# A nanobody against RsmD from Buchnera aphidicola

The target is the 16S rRNA (guanine(966)-N(2))-methyltransferase RsmD from Buchnera aphidicola.

Target sequence: MKKKSYKKKRIRIIGGFLKKKLLQVKETLNNRPTTNKKRETLFEWLRDSIKNSNCLDCFAGTGALGIEAISRGANKVLLLENNKMIISYIYKNIFNIPNISAIKIDALKWLKKKGIPYDIIFLDPPFKSNLLQKAISLLEKNNWIKPSSIVYIEKSKKYNLVNIPKSWILKKNTKNKNNEYFLYIKKKI

Starting nanobody, numbered sequentially along the chain: EVQLVESGGGLVQPGGSLRLSCAASGVTSSDYRMGWFRQAPGKGREFVATHVRSDGDERTNYADSVKGRFTISRDNAGNSVYLQMNSLRAEDTAVYYCLFQEYTAGGGRPFNLYWGQGTQVTVSS

Folding the sequences together gives this model.
């Protein structure tokens, strides 16, 4: 018995000037596509903040979050990805998009540098790693965020809640069967 | 610091040719994209052509509207990129911007994308 079809994994940009763009993705065990529903929810949360923002996507993967951000009017977007194969697909997806950049680098190595504050930061690291906690610490320590910066965090429900700085105020959260999603804003002082 | 200087714009009749140049200084990266976007009055910046270098691989890419008429090329000395524009049409009228973007973590900078100031191309009878 022959099963009909195996779908190519496709990621479609949902809104903005790149609406309906299909991202080229590499099918690997380590390169999972985001769902359209997740990105719709996140960018509804960001609807009043995304325009003219500078965005950092620390664990870019396919680049879907950062590419959605530039499509919806972000000023500049930087994508970080350390996997050679994955970032080559990012380059294929962004070559014709203005004001978006990608760097092949380990996110923690990048965040250890003296930073420039971003308006919006996406933290969607691979699960089963302590990368999330380390990235949060480096963002706070090394000048990658400022008062009113927004930090998006995705984590698996299987792992304990990380230590969030007291100056980060939870604004939005949601969850599904396997994952939790948070939007924090760094408090003004 | 990367600096970009565009040149070669001007007025030309339909069917004519122009060659745009973009000279980059301060470039140290081996992985990058460099190329051309354009902006007509009242519109956003539109992709025209890029040269992408990554992991020793080089690729050129063109917008569908310019394929077969425009050719992007690079000068190994001085880090210049050129756009040869042939068979120009009225719809090619725009300000043409050079873009340079590093794909490596050179110099410790957190964002590595640069634009030129633009050069006007006008295609008119």
């Amino acid at each position: 018995m022959k099963k009909k079809s195996y779908k190519k994994k496709r990621i479609r940009i949902i809104g903005g000037f790149l609406k309906k763009k299909l991202l080229q993705v590499k099918e690997t065990l380590n390169n999972r596509p985001t769902t359209n529903k997740k990105r719709e929810t996140l960018f509804e949360w960001l609807r009043d903040s995304i325009k003219n923002s500078n965005c950092l996507d620390c664990f870019a993967g396919t680049g879907a979050l950062g590419i959605e951000a530039i499509s919806r009017g972000a000023n500049k977007v930087l994508l970080l990805e350390n996997n050679k194969m994955i970032i080559s697909y990012i380059y294929k997806n962004i070559f014709n998009i203005p004001n978006i950049s990608a760097i092949k680098i380990d996110a923690l190595k990048w965040l250890k540098k003296k930073g420039i504050p971003y308006d919006i930061i996406f933290l969607d690291p691979p699960f089963k790693s302590n990368l999330l906690q380390k990235a949060i610490s480096l963002l706070e320590k090394n000048n990658w965020i400022k008062p009113s910066s927004i930090v998006y965090i995705e984590k698996s429900k299987k792992y304990n809640l990380v230590n969030i700085p007291k100056s980060w105020i939870l604004k939005k959260n949601t969850k599904n069967k396997n994952n939790e999603y948070f939007l924090y804003i760094k408090k003004k002082i | 610091e990367v600096q970009l200087v565009e040149s070669g714009g001007g007025l030309v009749q339909p069917g004519g040719s122009l060659r745009l140049s973009c000279a980059a200084s301060g470039v140290t990266s081996s992985d990058y994209r460099m190329g051309w976007f354009r902006q007509a009055p009242g519109k956003g910046r539109e992709f025209v052509a890029t040269h992408v270098r990554s992991d020793g691989d080089e690729r050129t890419n063109y917008a569908d509207s310019v394929k077969g008429r425009f050719t992007i090329s690079r000068d190994n000395a001085g880090n210049s990129v050129y756009l040869q524009m042939n068979s120009l049409r009225a719809e090619d009228t725009a300000v043409y911007y050079c873009l340079f973007q590093e794909y490596t973590a050179g110099g410790g900078r957190p964002f590595n994308l640069y634009w030129g100031q633009g050069t006007q191309v006008t295609v008119s009878s």

All structures and outcomes here are computed, and none has been measured in the lab.

## The target's Phe95–Asn99 loop

Round 1 makes the CDR3 mutation L113E, which is predicted to be severely damaging. The binder's Leu113 rests against the target's Asn99, whereas the glutamate variant cannot be placed reliably on the target. The cost of partly burying a carboxylate is one possible cause. The starting design remains the current lead.

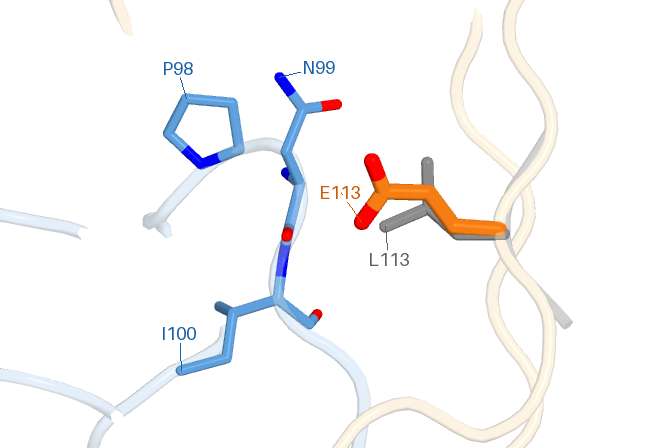
L113E overlaid on the earlier pose near target Pro98, Asn99 and Ile100, with the old side chain in gray, the new one in orange and target residues in blue. Dashes in these pictures mark polar contacts in a single prediction; some don't hold up in repeat predictions, and the text doesn't count them.

Round 2 pairs R33M in CDR1 with A105L in CDR3, and computed binding goes down sharply. The binder's Arg33 hydrogen-bonds to the target backbone at Phe95, Ile97 and Ile100, while Ala105 only grazes target Trp110. The variant has no dependable pose. Methionine cannot donate those bonds, which makes it a suspect, but the leucine may also contribute.

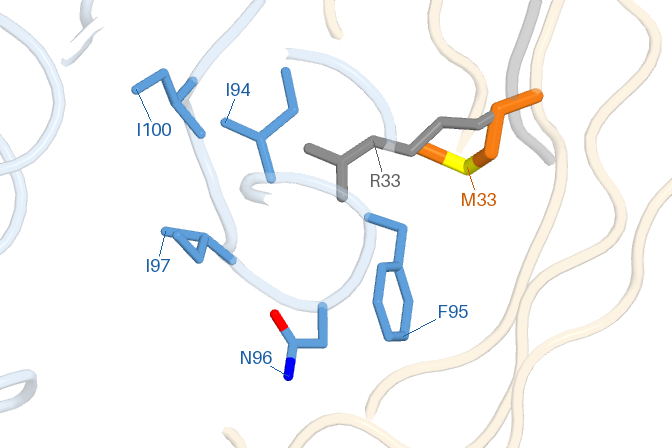
R33M overlaid on the earlier pose beside target Phe95, Ile97 and Ile100.

In round 3, R33F with Q101S in CDR3 is predicted to bind far worse, again with no clear placement. Both original side chains bond to the target backbone, Gln101 at Ile100. Phenylalanine has no donor and serine has a short reach, but their effects cannot be separated.

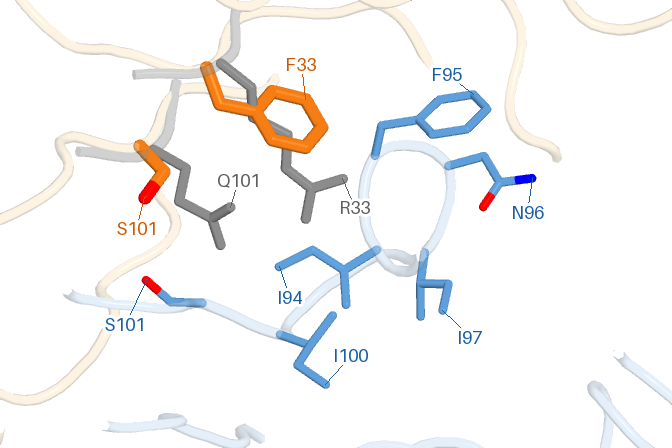
R33F and Q101S overlaid on the earlier pose near target Phe95, Ile97 and Ile100.

Round 4 tries T50W in CDR2, which is expected to reduce affinity greatly. Thr50 lightly brushes target Phe95, and with tryptophan the binding mode becomes uncertain. The binder's Phe47 and Asn61 already lie against Phe95, so there may be no room for an indole.

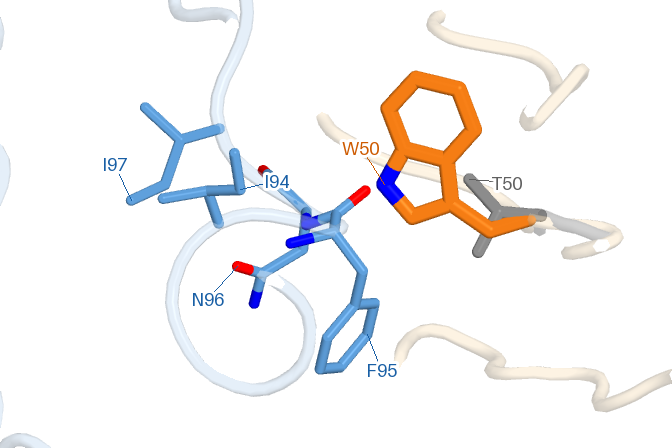
T50W overlaid on the earlier pose next to target Phe95 and Asn96.

## Along CDR3 and CDR2

Round 5 introduces G106S in CDR3 and is predicted to strengthen binding. Neither glycine nor serine keeps a steady contact with the target, although binder Leu113 gains packing on target Pro98. Serine might restrain a flexible loop, but the contacts offer no direct explanation. This variant becomes the current lead.

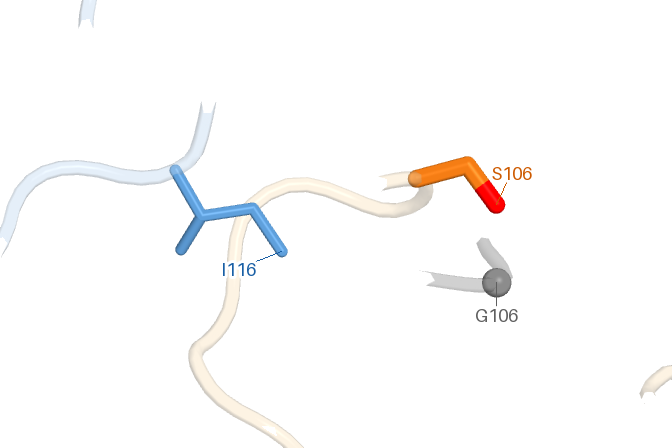
G106S near target Ile116, with the old binder overlaid on the new pose.

Round 6 repeats L113E on this background, and it is predicted to bind worse. Leucine's packing on target Pro98 gives way to a hydrogen bond with the Asn99 backbone. Binder Arg33 gains a bond to the target's Ile94 backbone, while Phe111 loses target Val77. The new bonds apparently do not repay the lost packing and the cost of desolvating a charge.

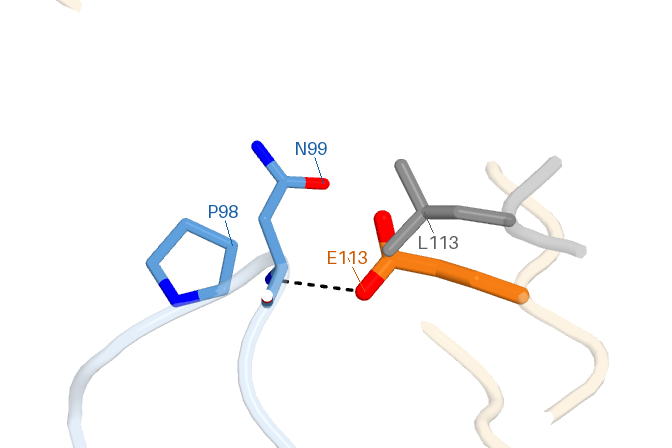
L113E beside target Pro98 and Asn99.

With V52E in CDR2 and G108R in CDR3, round 7 sees computed binding fall steeply. Val52 has no lasting target contact, and Gly108 only skims target Ile116. The variant yields no trustworthy pose. Either new charge, or the loss of glycine's flexibility, could be responsible, and the contacts do not settle which.

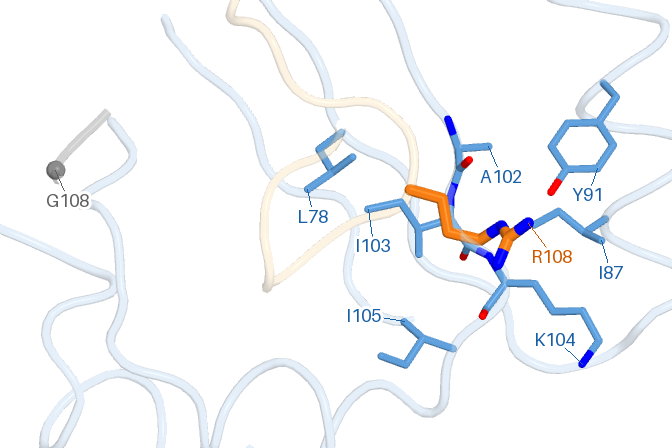
G108R overlaid on the earlier pose, with target Leu78, Tyr91 and Ile103 among the residues drawn.

Round 8 tests L113M, which is predicted to weaken binding. Methionine lies against target Asn99 instead of Pro98, and the nanobody shifts. Binder Arg33 gains the Ile94 backbone, and Phe37 gains Asn96 and Ile97. However, Arg59 leaves target Tyr91, and Phe111 loses both its backbone bond to Lys76 and its packing on Asn99. Hydrophobicity alone seems insufficient at position 113, so shape probably matters too.

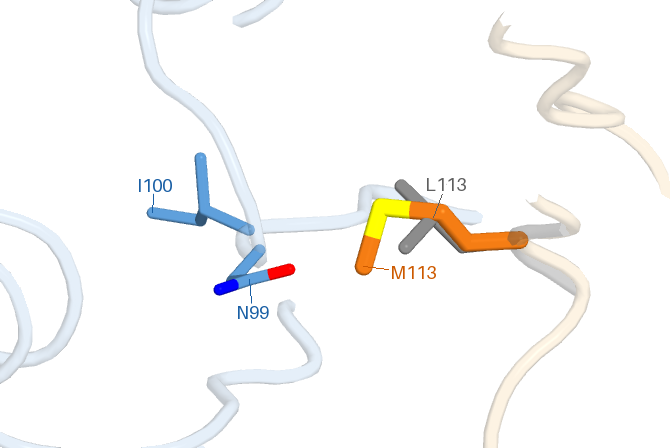
L113M near target Asn99 and Ile100, with the old binder overlaid on the new pose.

In round 9, L113H is predicted to be tolerated. Histidine trades target Pro98 for Asn75, Lys76 and Asn99, and binder Gln101 also comes to lie against Asn99. A compact, mostly neutral ring may suit these polar neighbours well enough to replace leucine. With no clear gain, the current lead keeps Leu113.

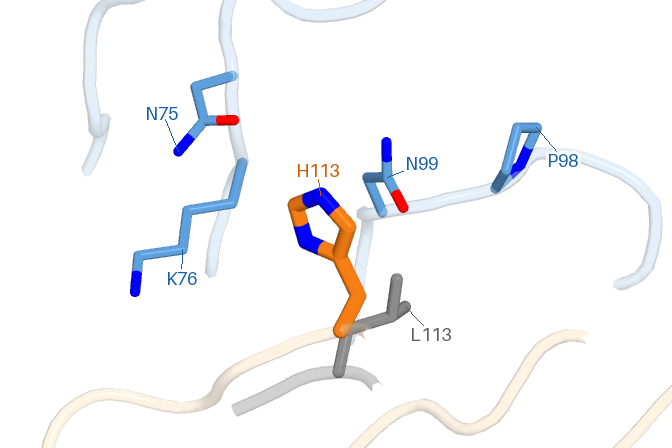
L113H among target Asn75, Lys76, Pro98 and Asn99.

## The backbone around Ile100 and the Tyr118 patch

Round 10 combines R33K with R109F in CDR3, leaving computed binding about unchanged. In the current lead, Arg33 bonds to the target backbone at Phe95, Ile97, Pro98 and Ile100, and lysine keeps only Ile97 and Ile100. Arg109 hardly reaches target Ile116, whereas phenylalanine packs against Val77 and Leu78 and makes a backbone bond to Tyr118. Binder Gln101 and Phe111 both lose their contacts with target Ile100.

Lysine is still a charged donor and appears to preserve part of arginine's role. The phenylalanine may offset the rest, but neither mutation is tested alone, and neither is kept.

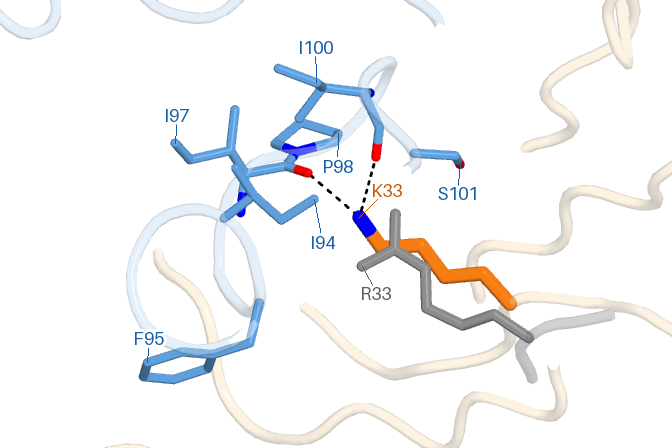
R33K beside target Phe95, Ile97, Pro98 and Ile100.

Q101T, in round 11, is expected to leave affinity much the same. Glutamine's bond to the target's Ile100 backbone disappears, and threonine only brushes Pro98 and Ser101, while binder Arg33 gains packing on Pro98. That bond therefore looks dispensable when Arg33 is present. The current lead retains Gln101.

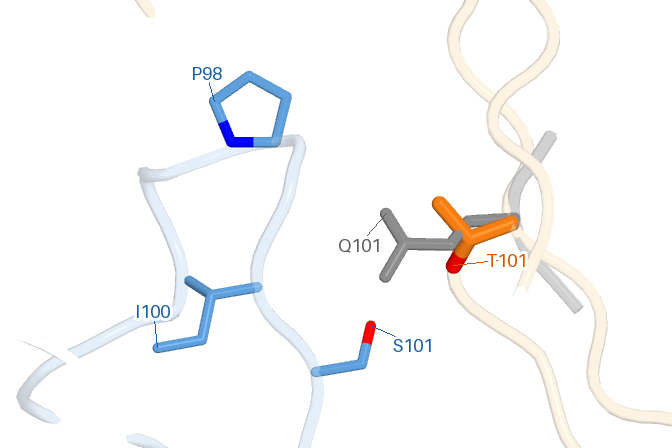
Q101T near target Pro98, Ile100 and Ser101.

Round 12 places P110W in CDR3 and is predicted to bind much worse. Pro110 nestles against target Ile116 and Tyr118, and the tryptophan variant finds no convincing position. Proline may supply both a snug fit and a fixed bend that the larger residue cannot reproduce.

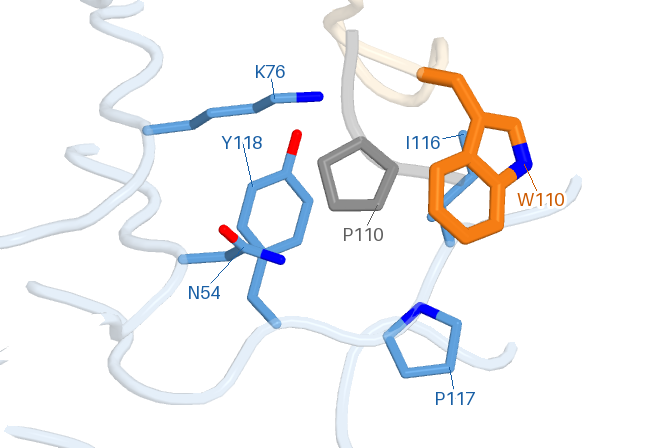
P110W overlaid on the earlier pose near target Lys76, Ile116 and Tyr118.

R33Y follows in round 13 and is predicted to be highly damaging. Arg33 reaches the target backbone at Phe95, Ile97, Pro98 and Ile100, but with tyrosine no reliable complex emerges. This mutation isolates position 33. Taken with the methionine, phenylalanine and lysine variants, it suggests that the site needs a flexible cation able to donate several hydrogen bonds to backbone carbonyls.

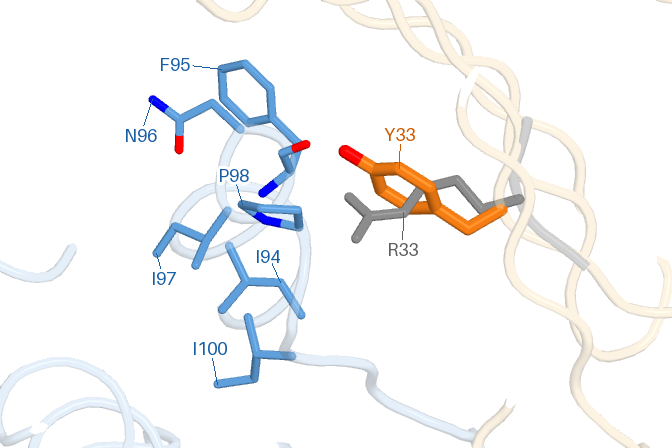
R33Y overlaid on the earlier pose beside target Phe95, Ile97, Pro98 and Ile100.

## Trp110, Asn99 and the Ile100–Lys104 strand

Round 14 makes A105P in CDR3, which is predicted to be advantageous. Alanine only grazes target Trp110 and Lys113, whereas proline packs against Trp110. Proline rings often sit well on aromatic faces, and this one may also stiffen the loop. The current lead now carries A105P and G106S.

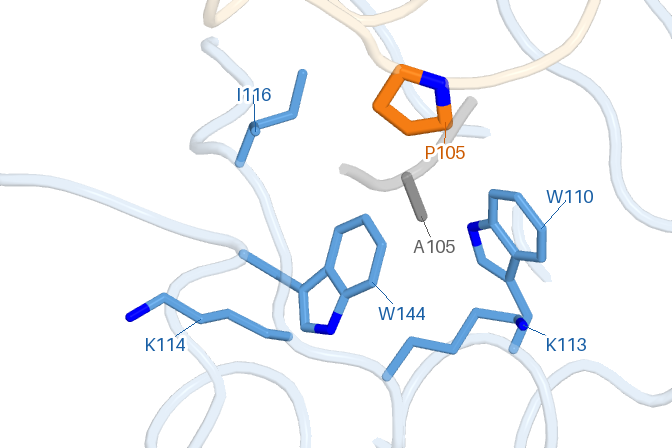
A105P beside target Trp110, Lys113 and Ile116.

Round 15 returns to L113E, and computed binding goes down markedly. Leucine here touches both target Pro98 and Asn99. Glutamate contacts only Asn99, by packing and by a bond to its backbone. Binder Arg33 gains bonds to the Ile94 and Ile100 backbone, but Arg59 loses target Tyr91. Glutamate has now fared poorly on three backgrounds, which suggests that extra hydrogen bonds do not make its charge acceptable here.

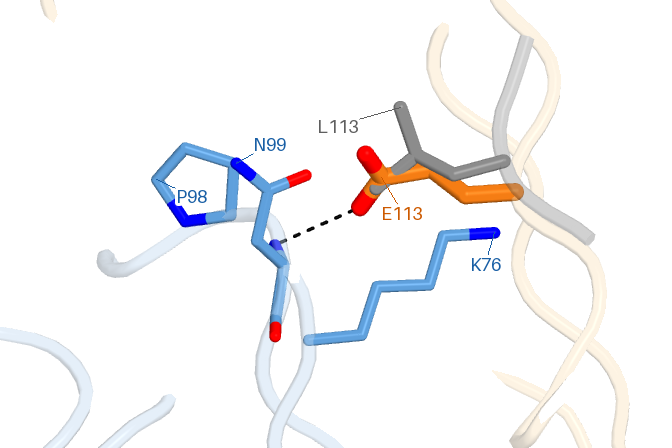
L113E near target Lys76, Pro98 and Asn99.

Round 16 brings together S54Y in CDR2 and Y103V in CDR3, and is expected to enhance affinity. Ser54 has no steady partner, whereas tyrosine packs on target Ile103 and hydrogen-bonds to the Lys104 backbone. Binder Tyr103 leans on target Ser101, and valine instead makes a backbone bond to it. Elsewhere, binder Asp55 forms a salt bridge with target Lys84, Arg33 gains the Ile94 backbone, and Pro110 loses Ile116.

The new tyrosine may extend the interface, and the smaller valine may let CDR3 approach the target strand. The gain can only be credited to the pair, and both are kept.

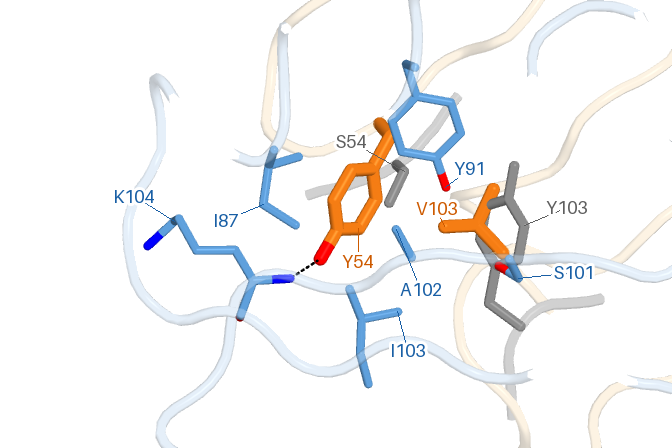
Y103V and S54Y near target Tyr91, Ser101, Ile103 and Lys104.

## The resulting complex

The best design overall carries S54Y, Y103V, A105P and G106S. It is predicted to bind far better than the starting nanobody, and its interface is modelled with confidence.

Final sequence: EVQLVESGGGLVQPGGSLRLSCAASGVTSSDYRMGWFRQAPGKGREFVATHVRYDGDERTNYADSVKGRFTISRDNAGNSVYLQMNSLRAEDTAVYYCLFQEVTPSGGRPFNLYWGQGTQVTVSS

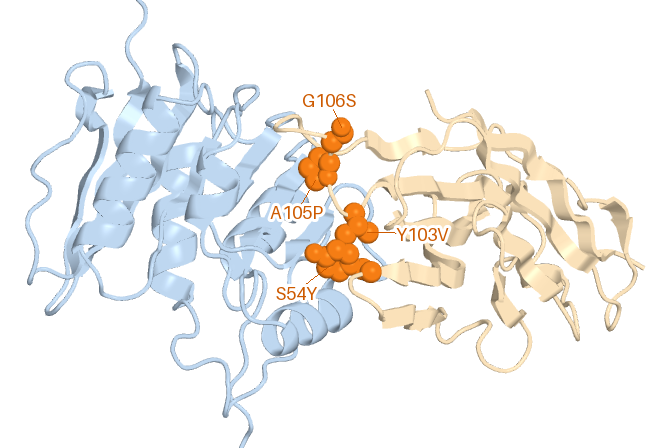
The whole final complex, with the target in pale blue, the binder in pale orange and the side chains that differ from the start as orange spheres.

## What the target wants from a binder

The predictions favor a long, cationic donor at binder position 33, where arginine finally bonds to the target backbone at Ile94, Phe95 and Ile97. Lysine is tolerated, though tested only alongside R109F. Around it, binder Phe37 and Trp115 cover target Pro98, Phe47 and Asn61 cover Phe95, and Phe111 spans Lys76–Leu78 and Asn99–Ser101. These five are never mutated, so their importance is inferred from contacts alone.

In CDR3, the predictions favor proline at 105 against target Trp110, proline at 110 against Tyr118, serine over glycine at 106, and leucine or histidine at 113. Position 101 accepts glutamine or threonine. Tyr54 and Val103 are favored together along the target's Ile100–Lys104 strand, accompanied by the salt bridge from binder Asp55 to target Lys84.

The predictions argue against uncharged replacements for Arg33, tryptophan at 50 or 110, glutamate or methionine at 113, and the combination of V52E with G108R.